# Minibinder variants against the conjugal transfer protein TraJ

A tryptophan stands out on the helical surface of bacterial TraJ addressed here, a broad aromatic ring beside a strip of aliphatic side chains with charged residues along its edges. An 89-residue minibinder lays two helices along this strip.

Target sequence: MTDTAQPPAPTGPRGTRPRQKRIEVWLTTEEDAELRRLAAVAGLSLSAYLRLAGMNHPIKSVYDLNAVRDLVAIAGDLGRLGGLMKLWLAERRGEGAPVAAVNKCLENALDLQSEIKRKLKKI

Starting binder sequence: GLSPKEKEEEKEEKLRKKVDKHLKAAIPRLKRALRLMLKAKKEGKEEMYQKLKELILTFAYGAIRFSKRVNGSKENIKQLKEIYEKAAQ

Predicted complex (target, then binder):
Amino acid sequence: MTDTAQPPAPTGPRGTRPRQKRIEVWLTTEEDAELRRLAAVAGLSLSAYLRLAGMNHPIKSVYDLNAVRDLVAIAGDLGRLGGLMKLWLAERRGEGAPVAAVNKCLENALDLQSEIKRKLKKI
Amino acid sequence: GLSPKEKEEEKEEKLRKKVDKHLKAAIPRLKRALRLMLKAKKEGKEEMYQKLKELILTFAYGAIRFSKRVNGSKENIKQLKEIYEKAAQ
Repeated sequence: MTDTAQPPAPTGPRGTRPRQKRIEVWLTTEEDAELRRLAAVAGLSLSAYLRLAGMNHPIKSVYDLNAVRDLVAIAGDLGRLGGLMKLWLAERRGEGAPVAAVNKCLENALDLQSEIKRKLKKI
Repeated sequence: GLSPKEKEEEKEEKLRKKVDKHLKAAIPRLKRALRLMLKAKKEGKEEMYQKLKELILTFAYGAIRFSKRVNGSKENIKQLKEIYEKAAQ
């Protein structure tokens, strides 16, 4: 269904309009008030403010942000598990090979944690 | 106070509870990491796929072995094994 009820842009004696396209944005009362306040602080009309802010403010994907948060949380989980393992090893000096194998896995996980944190800084 | 045997048992119980608590919190995050790994493979992001796969396998392997060693939650161990198997495919 095509919405063609949008009124045409005004034309008239005030000259040629360089901007001939219109975007309608539905707002709550609070959103309307805040956007008008921000535009006023910037010394801009609401239309100019929205156009400039939208053109100059790239919005990052929600999926990418959630992925970053998950990776940070997993790195924290690895650190906590590694800490518990080190505490347990300190209390049980001389435990057998299964503990050594877990130690090796934790060392590899800590290396990966460092690499993940490095990649997150580039984002 | 507690005897030496009773002190050792109390330390083991405290450790078991901490391990179970941390793994219970980590398992949902590992499941989400698994989904991210599969998405990276589908999108051809090979480096990210391989790093996520290594992360998940390393965490799950170590967590399973440590949890078994401290007689941790069997449900946590079951879910960690499932995550490991899916990431290893």

All structures and binding effects described here are computed, not measured. Each mutant is made from the template, the best design so far, and ranked against it. Mutations are always in the binder, and the starting design is the first template.

## 1. E54M

Binder E54, on helix 2, rests against target L112. With methionine in its place, predicted binding is about the same, and the template stays. M54 finds no lasting partner, while nearby contacts shuffle: binder M48 reaches target I116 as binder L55 leaves it. The added hydrophobic surface appears to go unused.

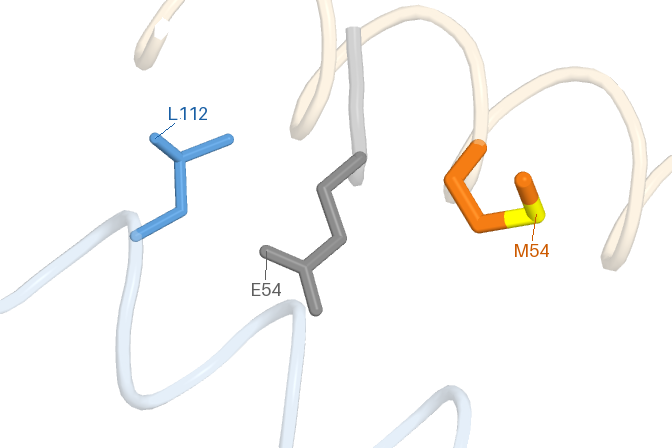
E54M beside target L112, with the old side chain in gray, the new one in orange and target residues in blue. Each close-up shows one of several predicted models, with close polar atoms joined by dashes; some don't hold up in repeat predictions, and the text doesn't count them.

## 2. Q50E and K53S

Neither Q50 nor K53, both on binder helix 2, keeps steady contact with TraJ. The pair is computed to be roughly neutral and is not carried forward. E50 and S53 also stay clear of the target, which probably explains why the shift toward negative charge matters so little.

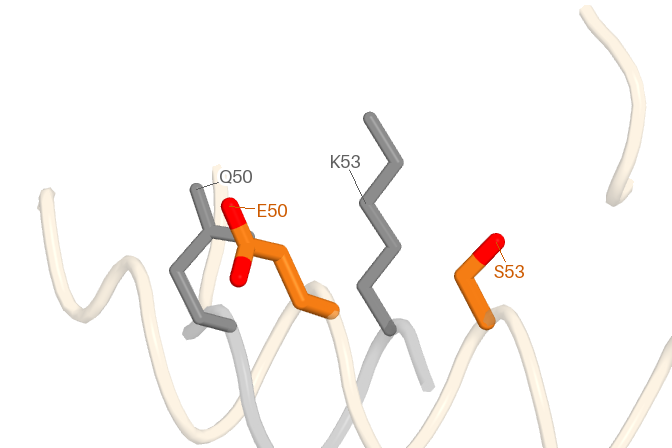
Q50E and K53S, with no target residue near enough to be drawn.

## 3. L15F and V70L

L15 on binder helix 1 lies against target L84 and W88, and V70 on helix 2 just grazes W88. Enlarging both leaves predicted binding essentially level, so the template is unchanged. F15 adds target L87 and L70 settles against W88, but binder T58 loses target A109. More contact around the tryptophan brings no evident net benefit.

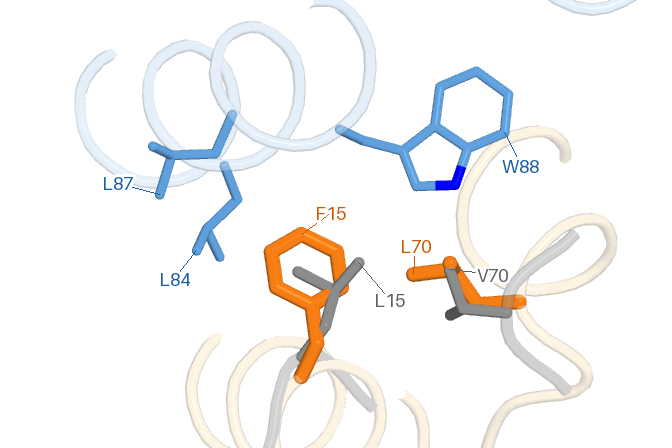
L15F and V70L with target L84, L87 and W88.

## 4. H22Q and R69N

Binder H22 on helix 1 touches target R80 and L84, while R69 on helix 2 leans on target W88 and forms a salt bridge with E95. The double mutant is a comparable predicted binder and is set aside. Q22 hydrogen-bonds to R80 but leaves L84, and N69 keeps W88 without the salt bridge. Gains and losses may cancel.

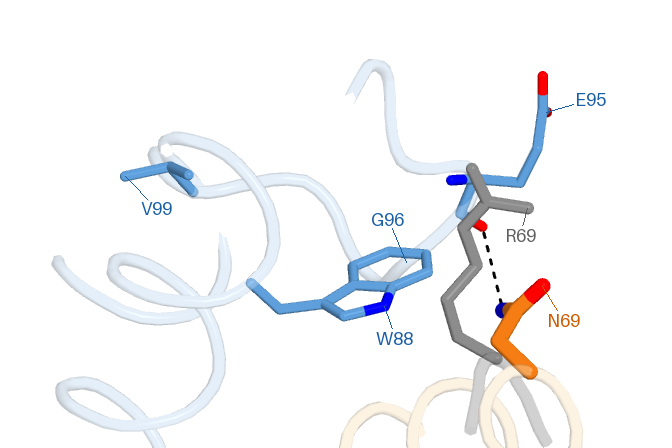
R69N with target W88, E95, G96 and V99.

## 5. R65V

R65, on binder helix 2, only brushes target P98, A101 and V102. Valine here is computed to be favorable, and this mutant becomes the template. V65 fits against target A101 and C105, and binder F66 and R69 now reach V102, although R69 gives up its salt bridge to E95. A compact hydrophobic side chain probably suits this nonpolar patch better than a long, charged one.

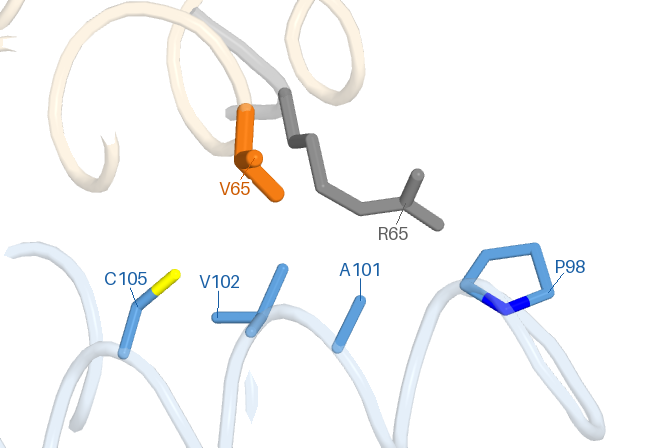
R65V with target P98, A101, V102 and C105.

## 6. L15F

Binder L15, in contact with target L84 and W88, now changes to phenylalanine alone. The result is a poorer predicted binder, and leucine stays. F15 again adds target L87, but binder V65 loses A101 and C105, and binder F66 loses V102. The ring may nudge helix 2 off this patch. That would fit the neutral result of mutant 3, whose template lacks those close contacts, though V70L complicates the comparison.

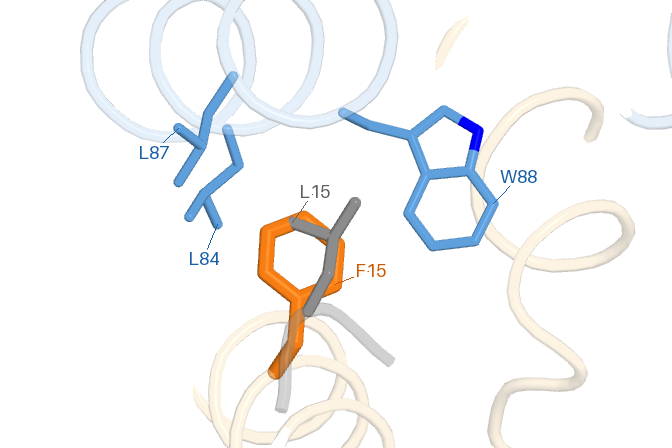
L15F with target L84, L87 and W88.

## 7. R69A

In the current template, binder R69 lies along target P98 and V102, with no salt bridge. Trimming it to alanine gives a better predicted binder, so the template now carries R65V and R69A. A69 sits against target W88. A methyl group plausibly fits beside the ring without the cost of confining an unpaired charge. Alanine also favors a helix more than the asparagine of mutant 4 does.

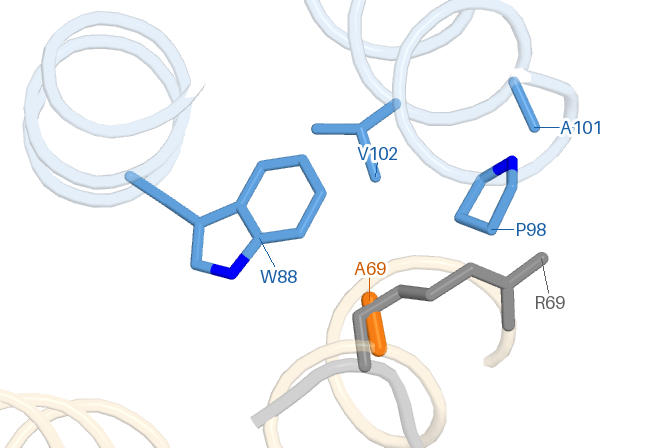
R69A with target W88, P98, A101 and V102.

## 8. F66Y

F66 on binder helix 2 is surrounded by target L81, L84, M85, W88 and V102. Tyrosine adds only a hydroxyl, yet it is computed to be strongly unfavorable and is not kept. The mutant cannot be placed reliably on TraJ, so its contacts are unknown. A likely cause is the burial of a polar group in a hydrophobic pocket.

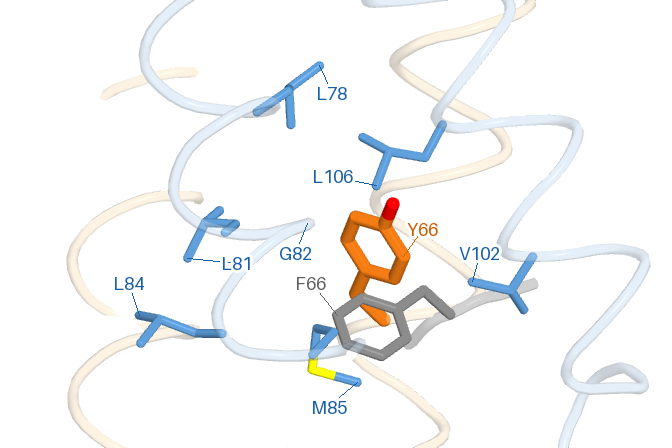
F66Y with target L78, L81, G82, L84, M85, V102 and L106.

## 9. F59M and F66K

Binder F59, also on helix 2, covers target D77, L78 and L81, while F66 fills the neighboring pocket around M85. Replacing both rings produces a far poorer predicted binder, and the template holds. No dependable bound arrangement emerges. Lysine would be costly to bury among nonpolar residues, but this pair cannot show how much each mutation contributes.

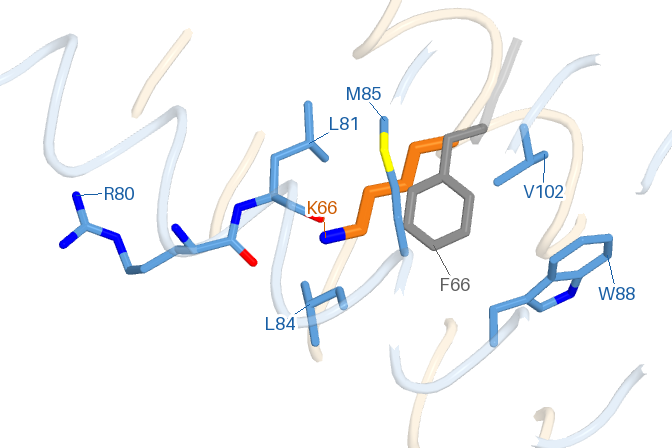
F66K, laid onto the template's pose, with target R80, L81, L84, M85, W88 and V102.

## 10. V65F

Binder V65 nestles against target A101, V102 and C105. Phenylalanine at this position is computed to be highly unfavorable, so valine remains. The placement of the mutant is too uncertain to read contacts from. The helices probably run too close here for a rigid ring, whereas the original arginine, though long, can bend away.

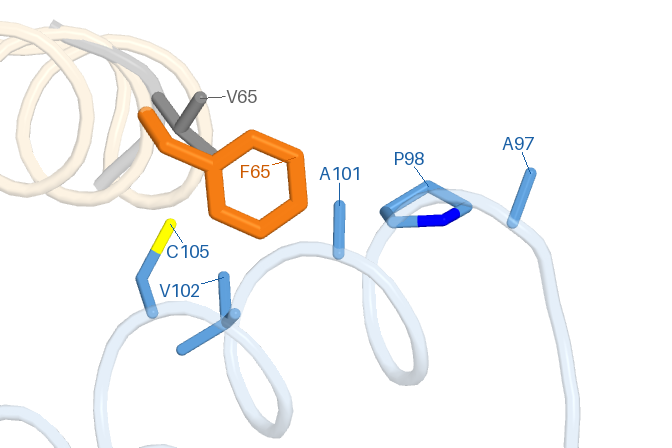
V65F, laid onto the template's pose, with target A97, P98, A101, V102 and C105.

## 11. V65I

The same binder valine, facing target A101, V102 and C105, grows by a single carbon. Predicted binding hardly moves, and the template keeps V65. I65 holds on to A101 and C105, though not V102. The patch seems to accept a modest, branched aliphatic side chain without rewarding extra length.

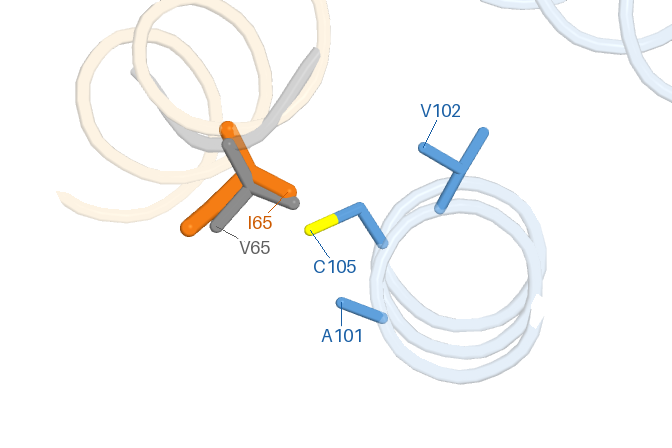
V65I with target A101, V102 and C105.

## 12. L23K and A63P

L23 on binder helix 1 and A63 on helix 2 each make only glancing contact with target L81. This mutant is a much poorer predicted binder and is dropped. It yields no trustworthy model of the complex. The damage may lie in the binder's own fold, since proline interrupts helical hydrogen bonding and lysine could disturb packing between the helices. Neither mutation is tested alone.

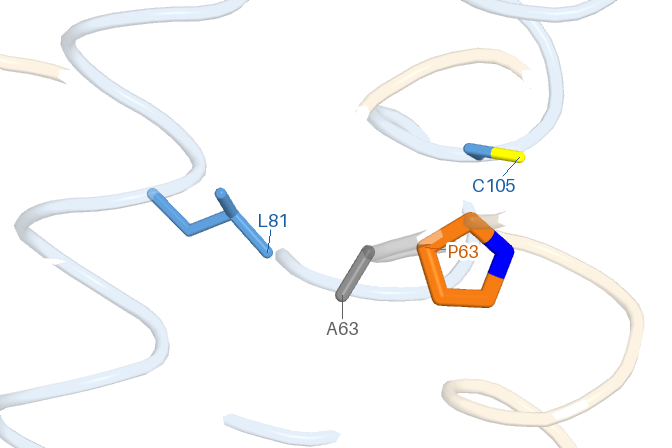
A63P, laid onto the template's pose, with target L81 and C105.

## 13. F59M

Binder F59, which spans target D77, L78 and L81, becomes methionine while F66 stays in place. The mutation is computed to be unfavorable by a wide margin, and F59 is retained. M59 touches only L78, and farther along the helix binder K51 and V65 slip from target K119 and C105, respectively. A flexible chain apparently cannot replace the broad ring that helps seat helix 2.

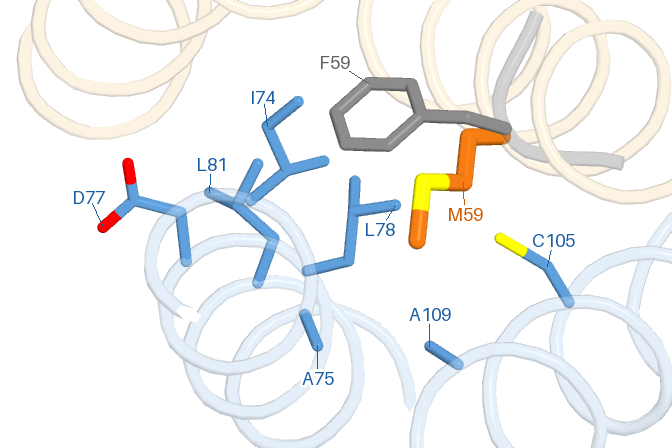
F59M among target residues including I74, D77, L78 and L81.

## 14. K18R

K18 on binder helix 1 lies across target L84. Arginine makes no appreciable difference to predicted binding and is not adopted. R18 meets the same leucine, presumably because both side chains offer an aliphatic stem ending in a positive charge.

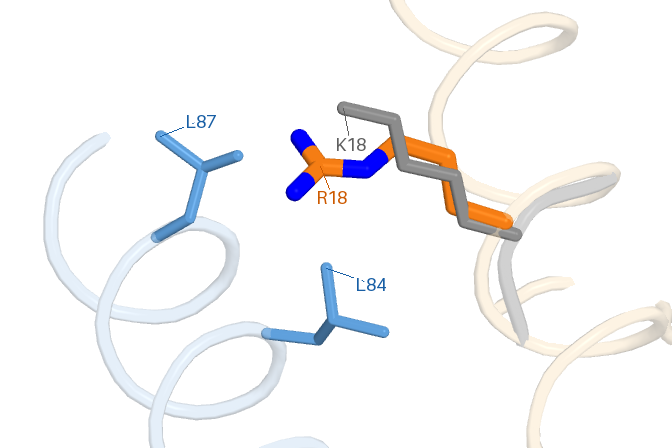
K18R with target L84 and L87.

## 15. K51I

K51 on binder helix 2 touches target K119, bringing like charges together. Isoleucine gives a far better predicted binder, and K51I joins the template. I51 keeps contact with K119 and also reaches target L71. Nearby, binder K45 forms a salt bridge with target D64, binder M48 meets A67, and binder L36 meets D70. Exchanging repulsion for hydrophobic contact probably lets this end of the interface close more snugly.

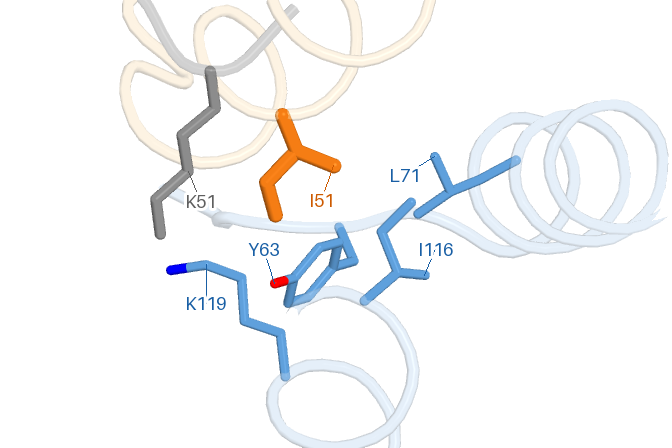
K51I with target Y63, L71, I116 and K119.

## 16. R29M

R29 on binder helix 1 forms a salt bridge with target D77 but also sits near the positive target R80. Methionine is computed to be unfavorable, so arginine stays. M29 makes contact with target A73, I74 and D77, while binder L15, K18 and V19 all lose target L84. The salt bridge may hold helix 1 in register, a benefit that seems to outweigh the nearby like charge.

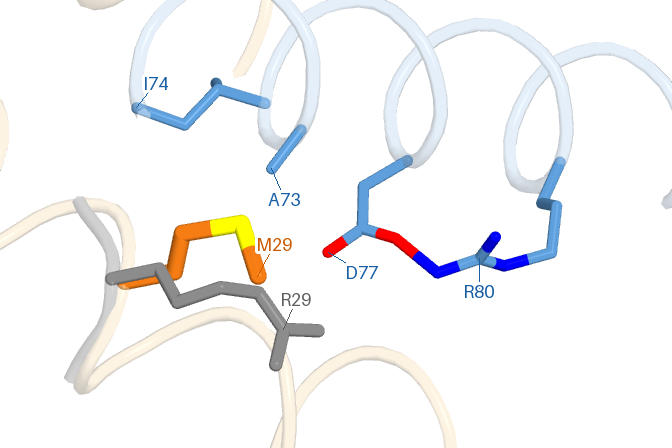
R29M with target A73, I74, D77 and R80.

## 17. E54Q and V70K

Binder E54 touches target L112 close to the negative E115, and binder V70 now rests on target W88. Together the mutations make a poorer predicted binder, and neither is carried forward. Q54 keeps L112 and sheds the repulsion, while K70 keeps W88 but brings its charge near target R92. That new repulsion is a plausible cause, although the two effects are not separated.

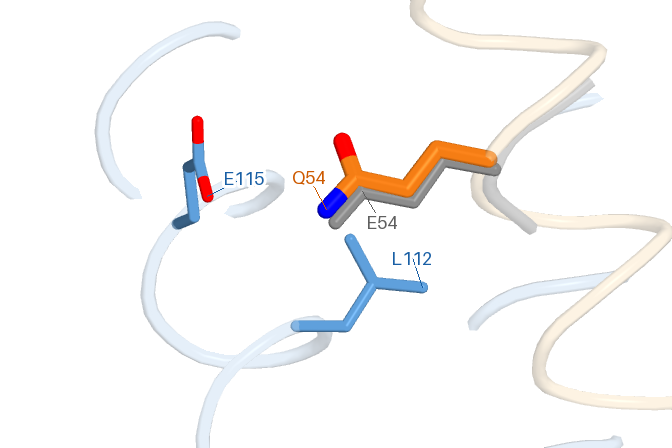
E54Q with target L112 and E115.

## 18. L36S and E54K

L36 on binder helix 1 contacts target A67 and D70, and binder E54 still lies on target L112 near E115. This pair is computed to be favorable and enters the template. S36 keeps A67 and hydrogen-bonds to D70, while K54 keeps L112 and forms a salt bridge with E115. Binder I51 and L55 gain target I116 and A75, respectively, although binder E43 comes near the like-charged target D64. Both new side chains appear to complement acidic neighbors, and neither can be given sole credit.

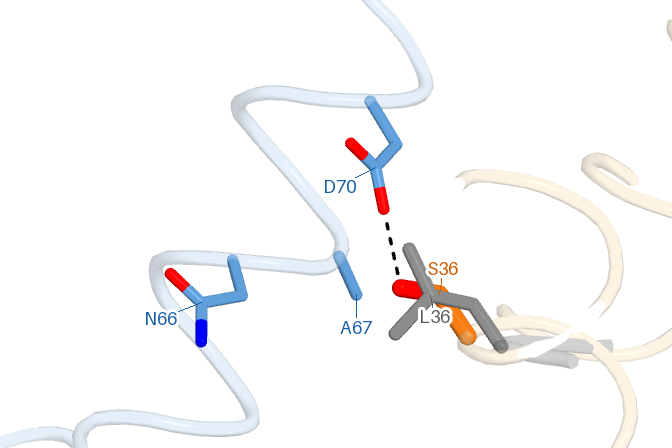
L36S with target N66, A67 and D70.

## The best design

Mutant 18 ranks highest in the series, carrying L36S, K51I, E54K, R65V and R69A. It is a far better predicted binder than the starting design, and its interface is modelled with confidence.

Final binder sequence: GLSPKEKEEEKEEKLRKKVDKHLKAAIPRLKRALRSMLKAKKEGKEEMYQILKKLILTFAYGAIVFSKAVNGSKENIKQLKEIYEKAAQ

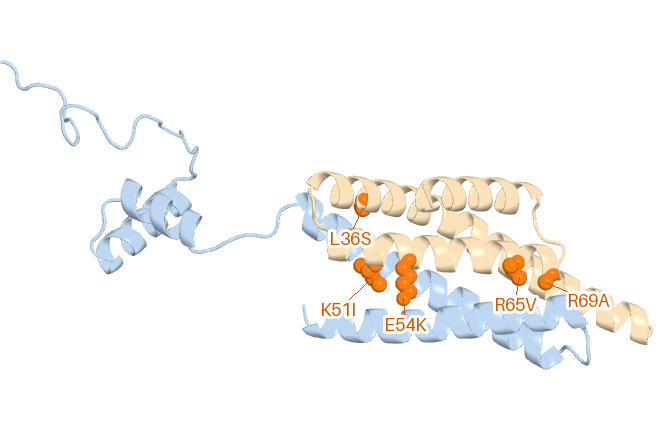
The whole final complex, with TraJ in pale blue, the binder in pale orange and side chains that differ from the start as orange spheres.

## What TraJ wants from a binder

The predictions favor a hydrophobic face on binder helix 2, centered on F59 against target L78 and L81 and on F66 in the pocket beside target W88. Near that pocket they favor compact nonpolar binder residues: valine or isoleucine at 65 and alanine at 69. At the other end, isoleucine at binder position 51 works alongside L55 to cover target L71 and I116.

Around this core, the predictions favor polar partners for the target's acidic residues. Binder R29 pairs with target D77, and binder S36 and K54, supported only as a pair, meet target D70 and E115.

The modelled results argue against methionine at binder position 59, tyrosine at 66, phenylalanine at 65 or on its own at 15, and giving up the salt bridge at 29. Proline within helix 2 and lysine at 23, 66 or 70 also look best avoided, though that evidence comes only from double mutants. Overall, predicted binding benefits more from matching the local size and charge of the TraJ surface than from adding bulk.